# Antibody substitutions against a RidA family protein

The target is a RidA family protein from Epibacterium ulvae.

Target sequence: MKISRQQIVAYVSVRFSGGSSGEQTEAVLQIMKQALEGAGSSMEKVVKVTIYVTDAAHFGPVNEVYERYLSALYPVRSLIAVDAWPLPFDVEIDCIAEV

Starting antibody Fv, numbered sequentially along each chain: VH: DVQLQESGPSLVKPSQTLSLTCSVTGDSITRQLWSWIRKFPGNRLEYMGYVFSEEIAYYNPSLKSRISITRDTSKNQYYLDLNSVTTEDTATYYCANDDLDYWGQGTLVTVSA VL: DIVLTQSPATLSVTPGNSVSLSCRASQSVSFKLHWYQQKSHESPRLLIKYTSERESGIPSRFRGRGRGTRFRLSINSVETEDFGMYFCQQSLGFHKTFGGGTKLEIK

Predicted structure:
């Protein structure tokens, strides 16, 4: 008889309007951190991050902020530029974390 | 370029476990989440789940009690086990990467007495 | 589960004419809706990702649009190589789901 356990995982999606793309990224990551902690998780338990930006010009500023929060933890990461849309934000971050 | 290839039996008897292997080349299996999808007769696609590590996987709720998706980083392979199969599990099974932009060729598995 | 409903189930078209395929979601999927083509005896092929972005190598006659719960795939001036199945797929959250498909066939 095999007995296996599946850990509960959390999916979090955050965006924030206003400011530069770097400032948006800072706000999004702080909100994500709080949401994860509220769900019984933490930034250290993040296994995948997907970052959406409205323009590839945001990759640099976004990445500089991201590296302060997550690069030493090495989650799987996708960084995706999506065609311009009429939205009041330039950055959205989705993550999957274990609980 | 990532390449994926399914392997395993093409015929499984009811009540047995369906076991498939996906061999991944062109990228390390540790760099993405890896998926299993199946296509039933009649062209319906069903996302079955994905694996990230030995301890972290997501399963379609309709399969949760019967499915296991695991990986072996030393072989750069990941696996599907589907327990207690019935003829309703007859389908073409695909492995795919996280974003579903790279797919294996698919393998038809028939469940028949 | 987020249900994706594709219409029509079958679309017959003469090559050279244009078509539009519909995908409706039971709840908003934001911009996270993707389109696949599957020809007989082939694996699904990603055409359009994130509503409107063509995958590399996909001809410009394929265009996606929509938002939230309503999405369309347009094929301008259908070519004979375009016949086959078309599926929409959503990637909001953990659970990815597919639409039931639209078969594009020669009239």
């Amino acid at each position: 008889m095999k007995i296996s356990r599946q850990q509960i995982v959390a999916y979090v999606s955050v965006r924030f309007s206003g400011g530069s793309s770097g400032e948006q990224t800072e706000a999004v990551l702080q909100i994500m951190k709080q949401a994860l902690e509220g769900a019984g998780s933490s930034m250290e338990k993040v296994v995948k991050v997907t970052i959406y930006v409205t323009d590839a010009a945001h990759f640099g500023p976004v990445n500089e902020v991201y590296e302060r929060y997550l690069s030493a933890l090495y989650p799987v990461r996708s960084l995706i530029a999506v065609d311009a849309w009429p939205l009041p934000f330039d950055v959205e971050i989705d993550c999957i974390a274990e609980v | 370029d990532v390449q994926l290839q399914e392997s395993g039996p093409s015929l499984v008897k009811p009540s047995q476990t369906l076991s498939l292997t996906c061999s991944v080349t062109g990228d390390s299996i540790t760099r993405q989440l890896w998926s299993w999808i199946r296509k039933f007769p009649g062209n319906r696609l069903e996302y079955m789940g994905y694996v990230f590590s030995e301890e972290i996987a997501y399963y379609n709720p309709s399969l949760k009690s019967r499915i296991s998706i695991t990986r072996d980083t030393s072989k750069n392979q990941y696996y599907l086990d589907l327990n207690s199969v019935t003829t309703e599990d007859t389908a073409t099974y695909y492995c795919a990467n996280d974003d579903l932009d790279y797919w294996g060729q698919g393998t038809l598995v028939t469940v028949s007495a | 589960d987020i249900v994706l409903t594709q219409s029509p189930a079958t679309l017959s078209v003469t090559p050279g004419n244009s078509v539009s395929l519909s995908c409706r979601a039971s709840q908003s999927v934001s911009f996270k809706l993707h389109w696949y083509q599957q020809k007989s005896h082939e694996s699904p092929r990603l055409l359009i990702k994130y509503t409107s972005e063509r995958e590399s190598g996909i001809p410009s006659r394929f265009r996606g649009r929509g938002r939230g719960t309503r999405f369309r795939l347009s094929i301008n001036s259908v070519e004979t190589e375009d016949f086959g199945m078309y599926f929409c797929q959503q990637s909001l959250g953990f659970h990815k789901t597919f639409g039931g498909g639209t078969k594009l066939e020669i009239k």

All structures and binding effects here are computed rather than measured, and they could be mistaken.

## CDR-H2 and the light-chain loops

Computationally, the variant carrying heavy Y59W, light F31L and light Y50R binds far less favorably than the starting design. In that design, heavy Tyr59 rests on the target's Gln6, while light Phe31 and Tyr50 cover a largely hydrophobic patch around the target's Tyr52, Ile80 and Val82. Removing both light-chain rings may be costly, but the variant has no reliable pose to check.

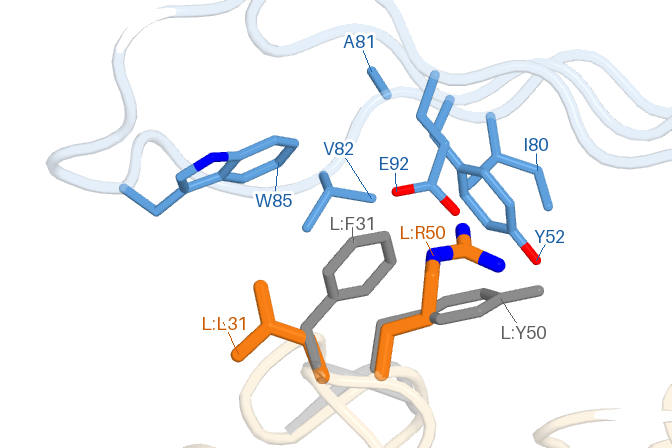
Light F31L and Y50R are laid onto the starting pose near the target's Tyr52, Ile80 and Val82, with old side chains gray, new ones orange and target residues blue. The close-ups each come from a single predicted structure, whose polar contacts are dashed; the description keeps to bonds found in a majority of the models.

Together, heavy I56L, heavy Y58F and light F94I favor predicted binding, and this variant becomes the running best. Heavy Leu56 trades the target's Val47 for Gln7 and Val9 while keeping Glu98, and heavy Phe58 only grazes the surface. Light Ile94 stays on the target's Val9 and Tyr11, and heavy Tyr50 and Phe52 take over its contact with Ile96. The branched side chains may fit this hydrophobic strand surface better, though no substitution is tested alone.

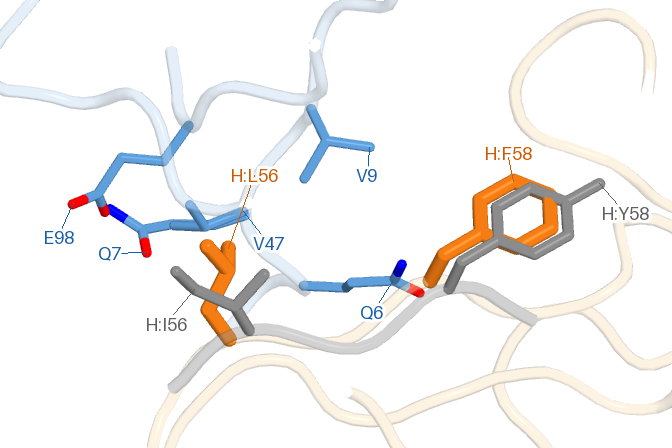
Heavy I56L and Y58F are shown with the target's Gln6, Gln7, Val9, Val47 and Glu98.

Light E53Y and I94R render the binder far less potent in the prediction. Light Glu53 had hydrogen-bonded to the backbone of the target's Asp83, and light Ile94 had covered Val9, Ala10 and Tyr11. No dependable pose emerges, but a charged arginine plausibly suits that nonpolar patch poorly.

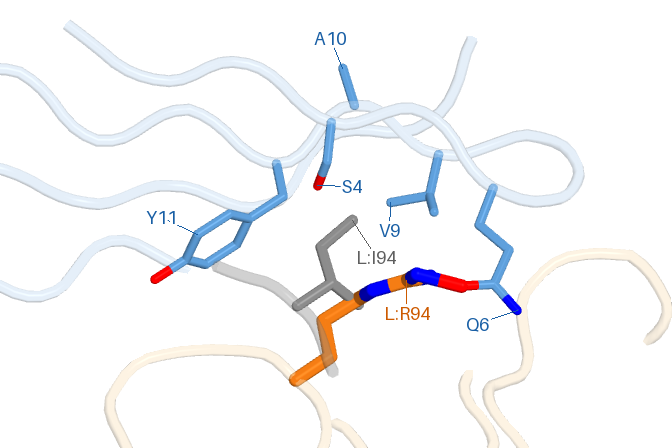
Light I94R is shown with the target's Val9, Ala10 and Tyr11.

Predicted affinity goes down for the variant with heavy I29S, light F31I and light E53F. Light Ile31 reaches the target's Val82 and Trp85 but leaves Tyr52, and light Phe53 gives up the backbone hydrogen bond to Asp83. Heavy position 29 has no stable contact either way. New heavy-chain hydrogen bonds elsewhere apparently do not compensate.

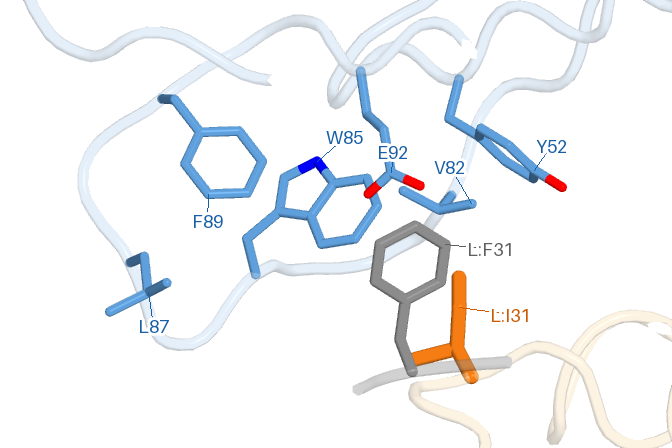
Light F31I is shown with the target's Tyr52, Val82 and Trp85.

Two changes are made to the binder: light S30R and G93A. The predicted outcome is a steep decline. Light Arg30 gains a salt bridge with the target's Glu92 but also approaches the like-charged Arg15, while light Ala93 loses glycine's faint touch on Tyr11. The pose shifts and packing on the target's Val9 and Ile96 is lost, probably outweighing the new ion pair.

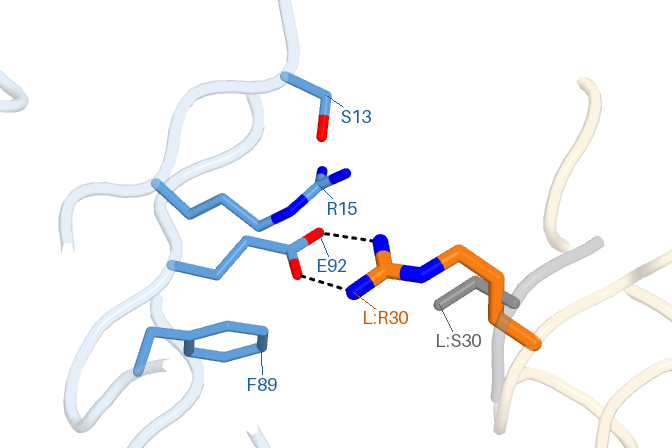
Light S30R is shown with the target's Arg15 and Glu92.

Carrying heavy T30I, heavy Y59S and light G93R, the binder is predicted to be much weaker than the running best. The original residues only brush the target's Val76, Gln6 and Tyr11, respectively, and the variant cannot be placed reliably, so contacts do not explain the drop. Light position 93 may need glycine's small size or flexibility.

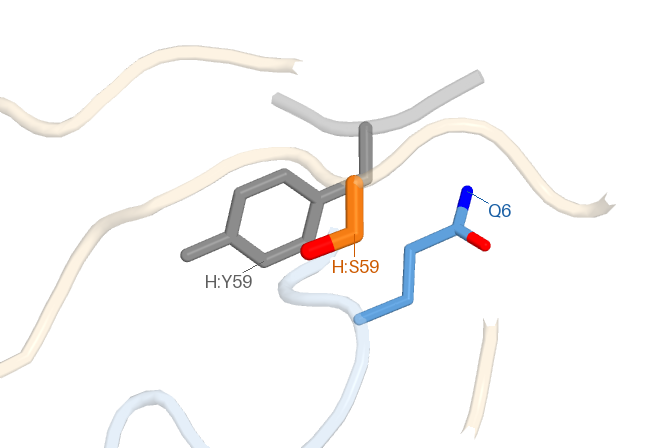
Heavy Y59S is shown with the target's Gln6.

## Along the target's Asp83 loop

In the model, the variant carrying heavy Y50G, heavy Y59G and light E53N binds more favorably than the running best, and replaces it. Light Glu53 had held a negative charge close to the target's Asp83. Neutral Asn53 removes that repulsion, packs against Asp83 and hydrogen-bonds to the backbones of both Ala81 and Asp83. The backbone of light Leu92 also gains a hydrogen bond to the target's Tyr11.

Neither new glycine contacts the target steadily, so heavy Tyr50's packing on Ile96 is gone, and heavy Asp98 loses its salt bridge with the target's Lys48. Asparagine offers the clearest rationale, but the three substitutions share the credit.

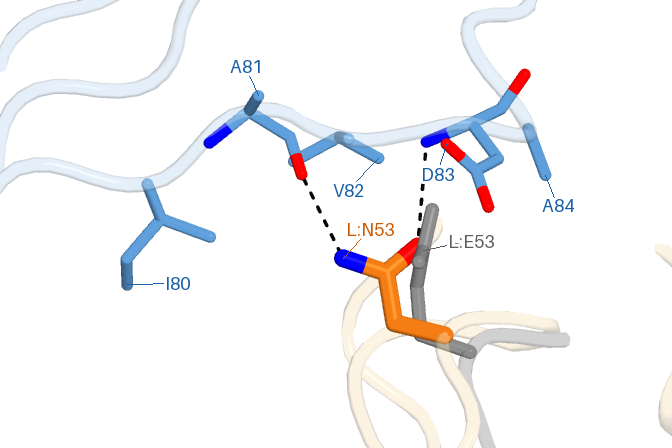
Light E53N is shown with the target's Ala81, Val82 and Asp83.

The combination of heavy F52M, heavy E55N and light F31M disfavors modelled binding. Heavy Met52 keeps the target's Ile96 but loses Val9, and heavy Asn55 remains peripheral. Where light Phe31 spanned the target's Tyr52, Val82, Trp85 and Pro86, methionine holds only Trp85. A flexible chain seems a poor substitute for a broad ring at these sites.

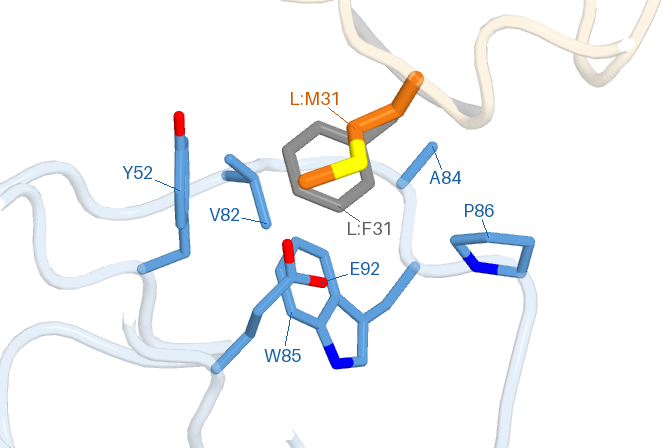
Light F31M is shown with the target's Tyr52, Val82, Trp85 and Pro86.

## Around the target's Lys48 and the neighboring surfaces

Heavy L33R, heavy D99N and light Y50Q make the binder much less potent, by prediction. Heavy Leu33 had packed on the target's Lys48 while heavy Asp99 formed a salt bridge with it. The substitutions bring a positive charge toward that lysine, neutralize its partner and remove the light-chain ring from the target's Tyr52 and Ile80. Any of these could hurt, and there is no trustworthy pose to distinguish them.

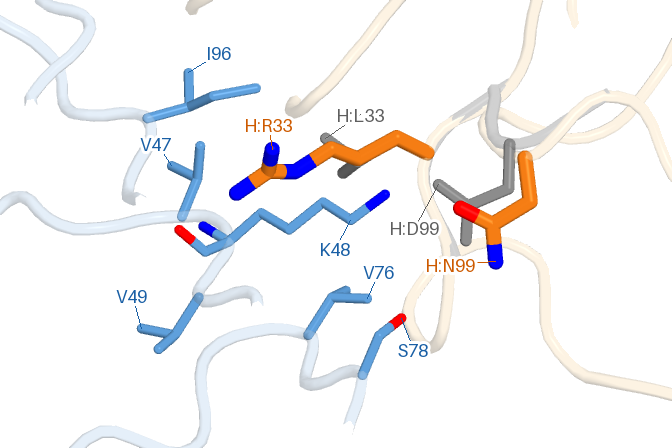
Heavy L33R and D99N are laid onto the running best's pose near the target's Val47, Lys48 and Val76.

Computed affinity falls sharply with heavy T30V, light S52R and light G93R. Light Arg52 packs on the target's Asp83 and Ala84, which serine only skimmed, but heavy Val30 and light Arg93 find no steady partner. Next door, light Ile94 comes off the target's Val9 and Tyr11. This again suggests that replacing light Gly93 disturbs CDR-L3.

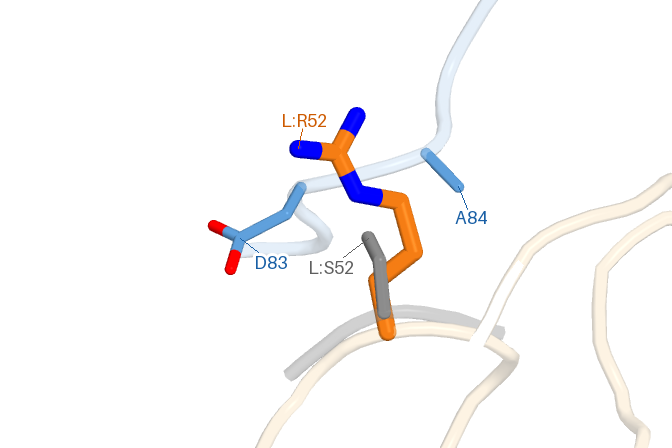
Light S52R is shown with the target's Asp83 and Ala84.

Heavy L33F and L56Y are introduced next, and the predicted result is a decline. Heavy Phe33 adds the target's Val47 and Val76 to its contact with Lys48. Heavy Tyr56, however, keeps only Glu98, where leucine also touched Gln7, Val9 and Val47. Light Ile94 loses the target's Val9 and Tyr11 too, so the larger rings may keep the binder from seating as before.

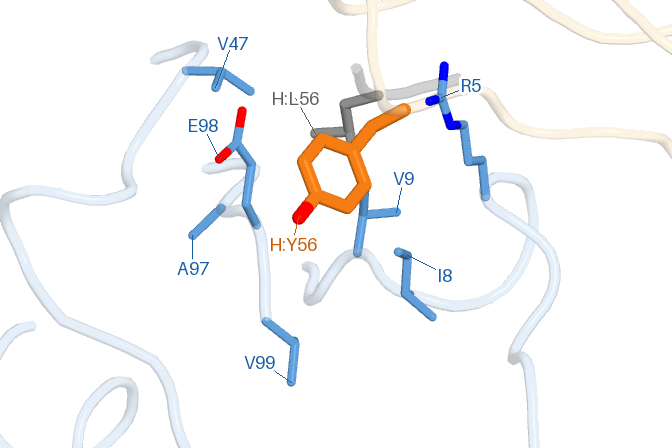
Heavy L56Y is shown with the target's Val9, Val47 and Glu98.

With heavy E55R, light F31Y and light N53Y, the binder is expected to be weaker than the running best. Light Tyr31 preserves most of phenylalanine's packing and adds a hydrogen bond to the target's Glu92, while heavy position 55 still just grazes Gln7. Light Tyr53 loses both backbone hydrogen bonds to the target's Ala81 and Asp83, the likeliest cost.

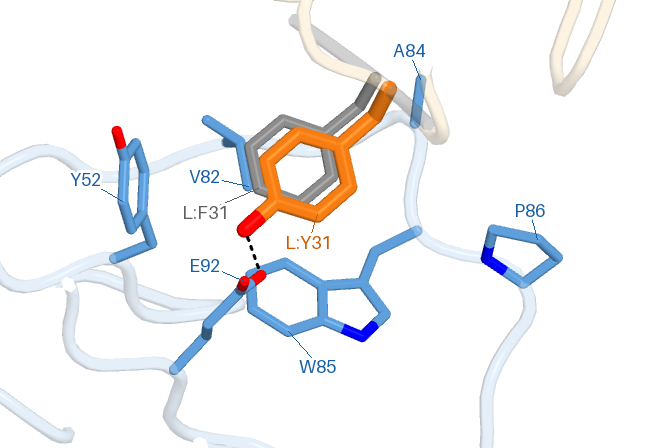
Light F31Y is shown with the target's Tyr52, Val82, Trp85 and Glu92.

## CDR-H3 and its surroundings

Computationally, the variant carrying heavy F58Q and D98Y binds more favorably and becomes the running best. Heavy Asp98 no longer had a steady contact, whereas Tyr98 packs on the target's Lys48 and Ile96. A ring can lie along lysine's hydrocarbon stem while heavy Asp99 pairs with its charge. Heavy Gln58 only brushes the target's Gln6 and Val9, so tyrosine is the likelier contributor, though it is not isolated.

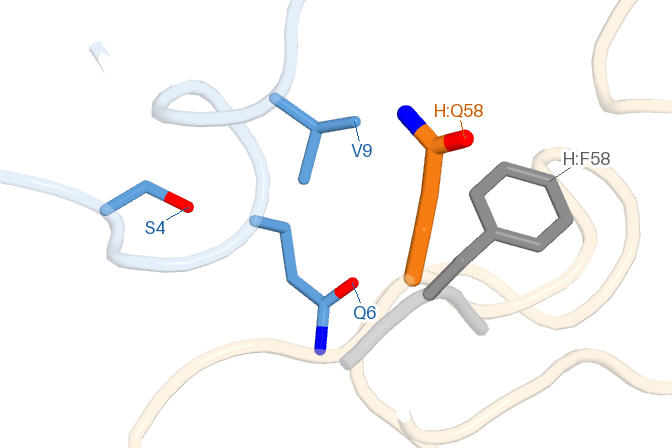
Heavy F58Q is shown with the target's Ser4, Gln6 and Val9.

Heavy F52V, heavy Y98W and light F31L together strongly disfavor predicted binding. Heavy Trp98 retains the target's Lys48 and Ile96, but heavy Val52 exchanges Val9 and Ile96 for Val47. Light Leu31 keeps Trp85 while losing Tyr52 and Val82. The two smaller side chains probably leave hydrophobic surface uncovered.

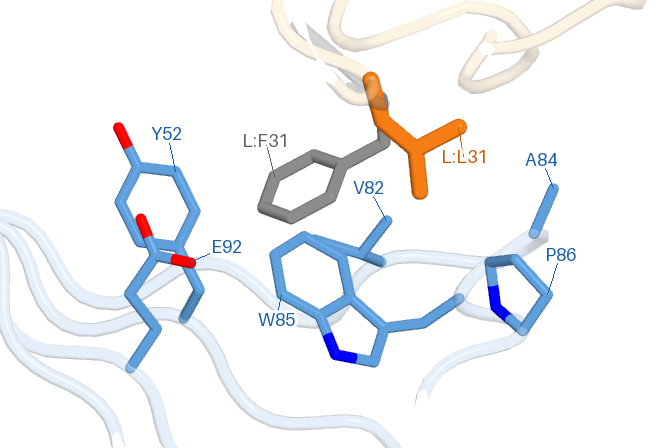
Light F31L is shown with the target's Tyr52, Val82 and Trp85.

Heavy L33F, heavy Y98Q and light S52N render the binder far less potent in the model. Both heavy positions had packed on the target's Lys48, with Tyr98 also covering Ile96, while light Ser52 had little contact. Losing the tyrosine ring or crowding the lysine could be responsible, but the pose is too uncertain to tell.

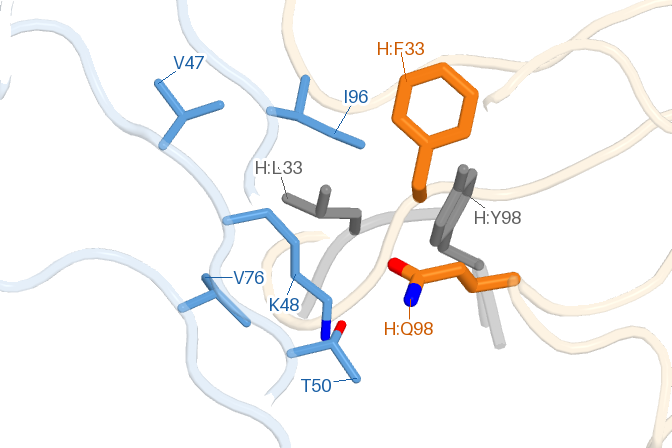
Heavy Y98Q and L33F are shown with the target's Val47, Lys48 and Ile96.

## The whole interface

The best design overall carries heavy Y50G, I56L, Y58Q, Y59G and D98Y with light E53N and F94I. It is predicted to bind far better than the starting antibody, through a confidently modelled interface.

Final sequence: VH: DVQLQESGPSLVKPSQTLSLTCSVTGDSITRQLWSWIRKFPGNRLEYMGGVFSEELAQGNPSLKSRISITRDTSKNQYYLDLNSVTTEDTATYYCANYDLDYWGQGTLVTVSA VL: DIVLTQSPATLSVTPGNSVSLSCRASQSVSFKLHWYQQKSHESPRLLIKYTSNRESGIPSRFRGRGRGTRFRLSINSVETEDFGMYFCQQSLGIHKTFGGGTKLEIK

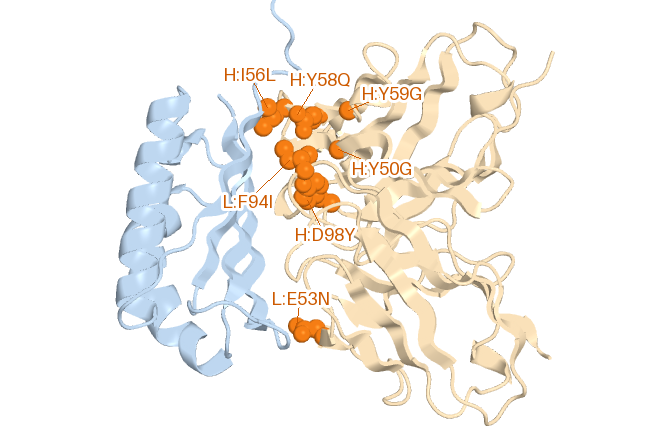
The final complex shows the target in pale blue and the binder in pale orange, with side chains that differ from the start as orange spheres.

The predictions favor hydrophobic coverage of the target's strands. Heavy Phe52, heavy Leu56 and light Ile94 converge on the target's Val9 and between them cover Tyr11, Val47 and Ile96. Light Phe31 and Tyr50 supply rings for the target's Tyr52, Ile80, Val82 and Trp85. Around the target's Lys48, the favored arrangement is packing from heavy Leu33 and Tyr98 with a negative charge at heavy Asp99.

At the polar sites, the models favor positive light Lys32 against the target's Glu92 and Asp94, and small, neutral light Asn53 along the backbone of Ala81 and Asp83.

Since substitutions always come in groups, the warnings are inferences. The predictions argue against nonaromatic residues at light 31, light 50 or heavy 52, rings at light 53 or heavy 56, arginine at heavy 33 or light 94, and replacing light Gly93. They give little reason to trade established hydrophobic packing for an extra salt bridge.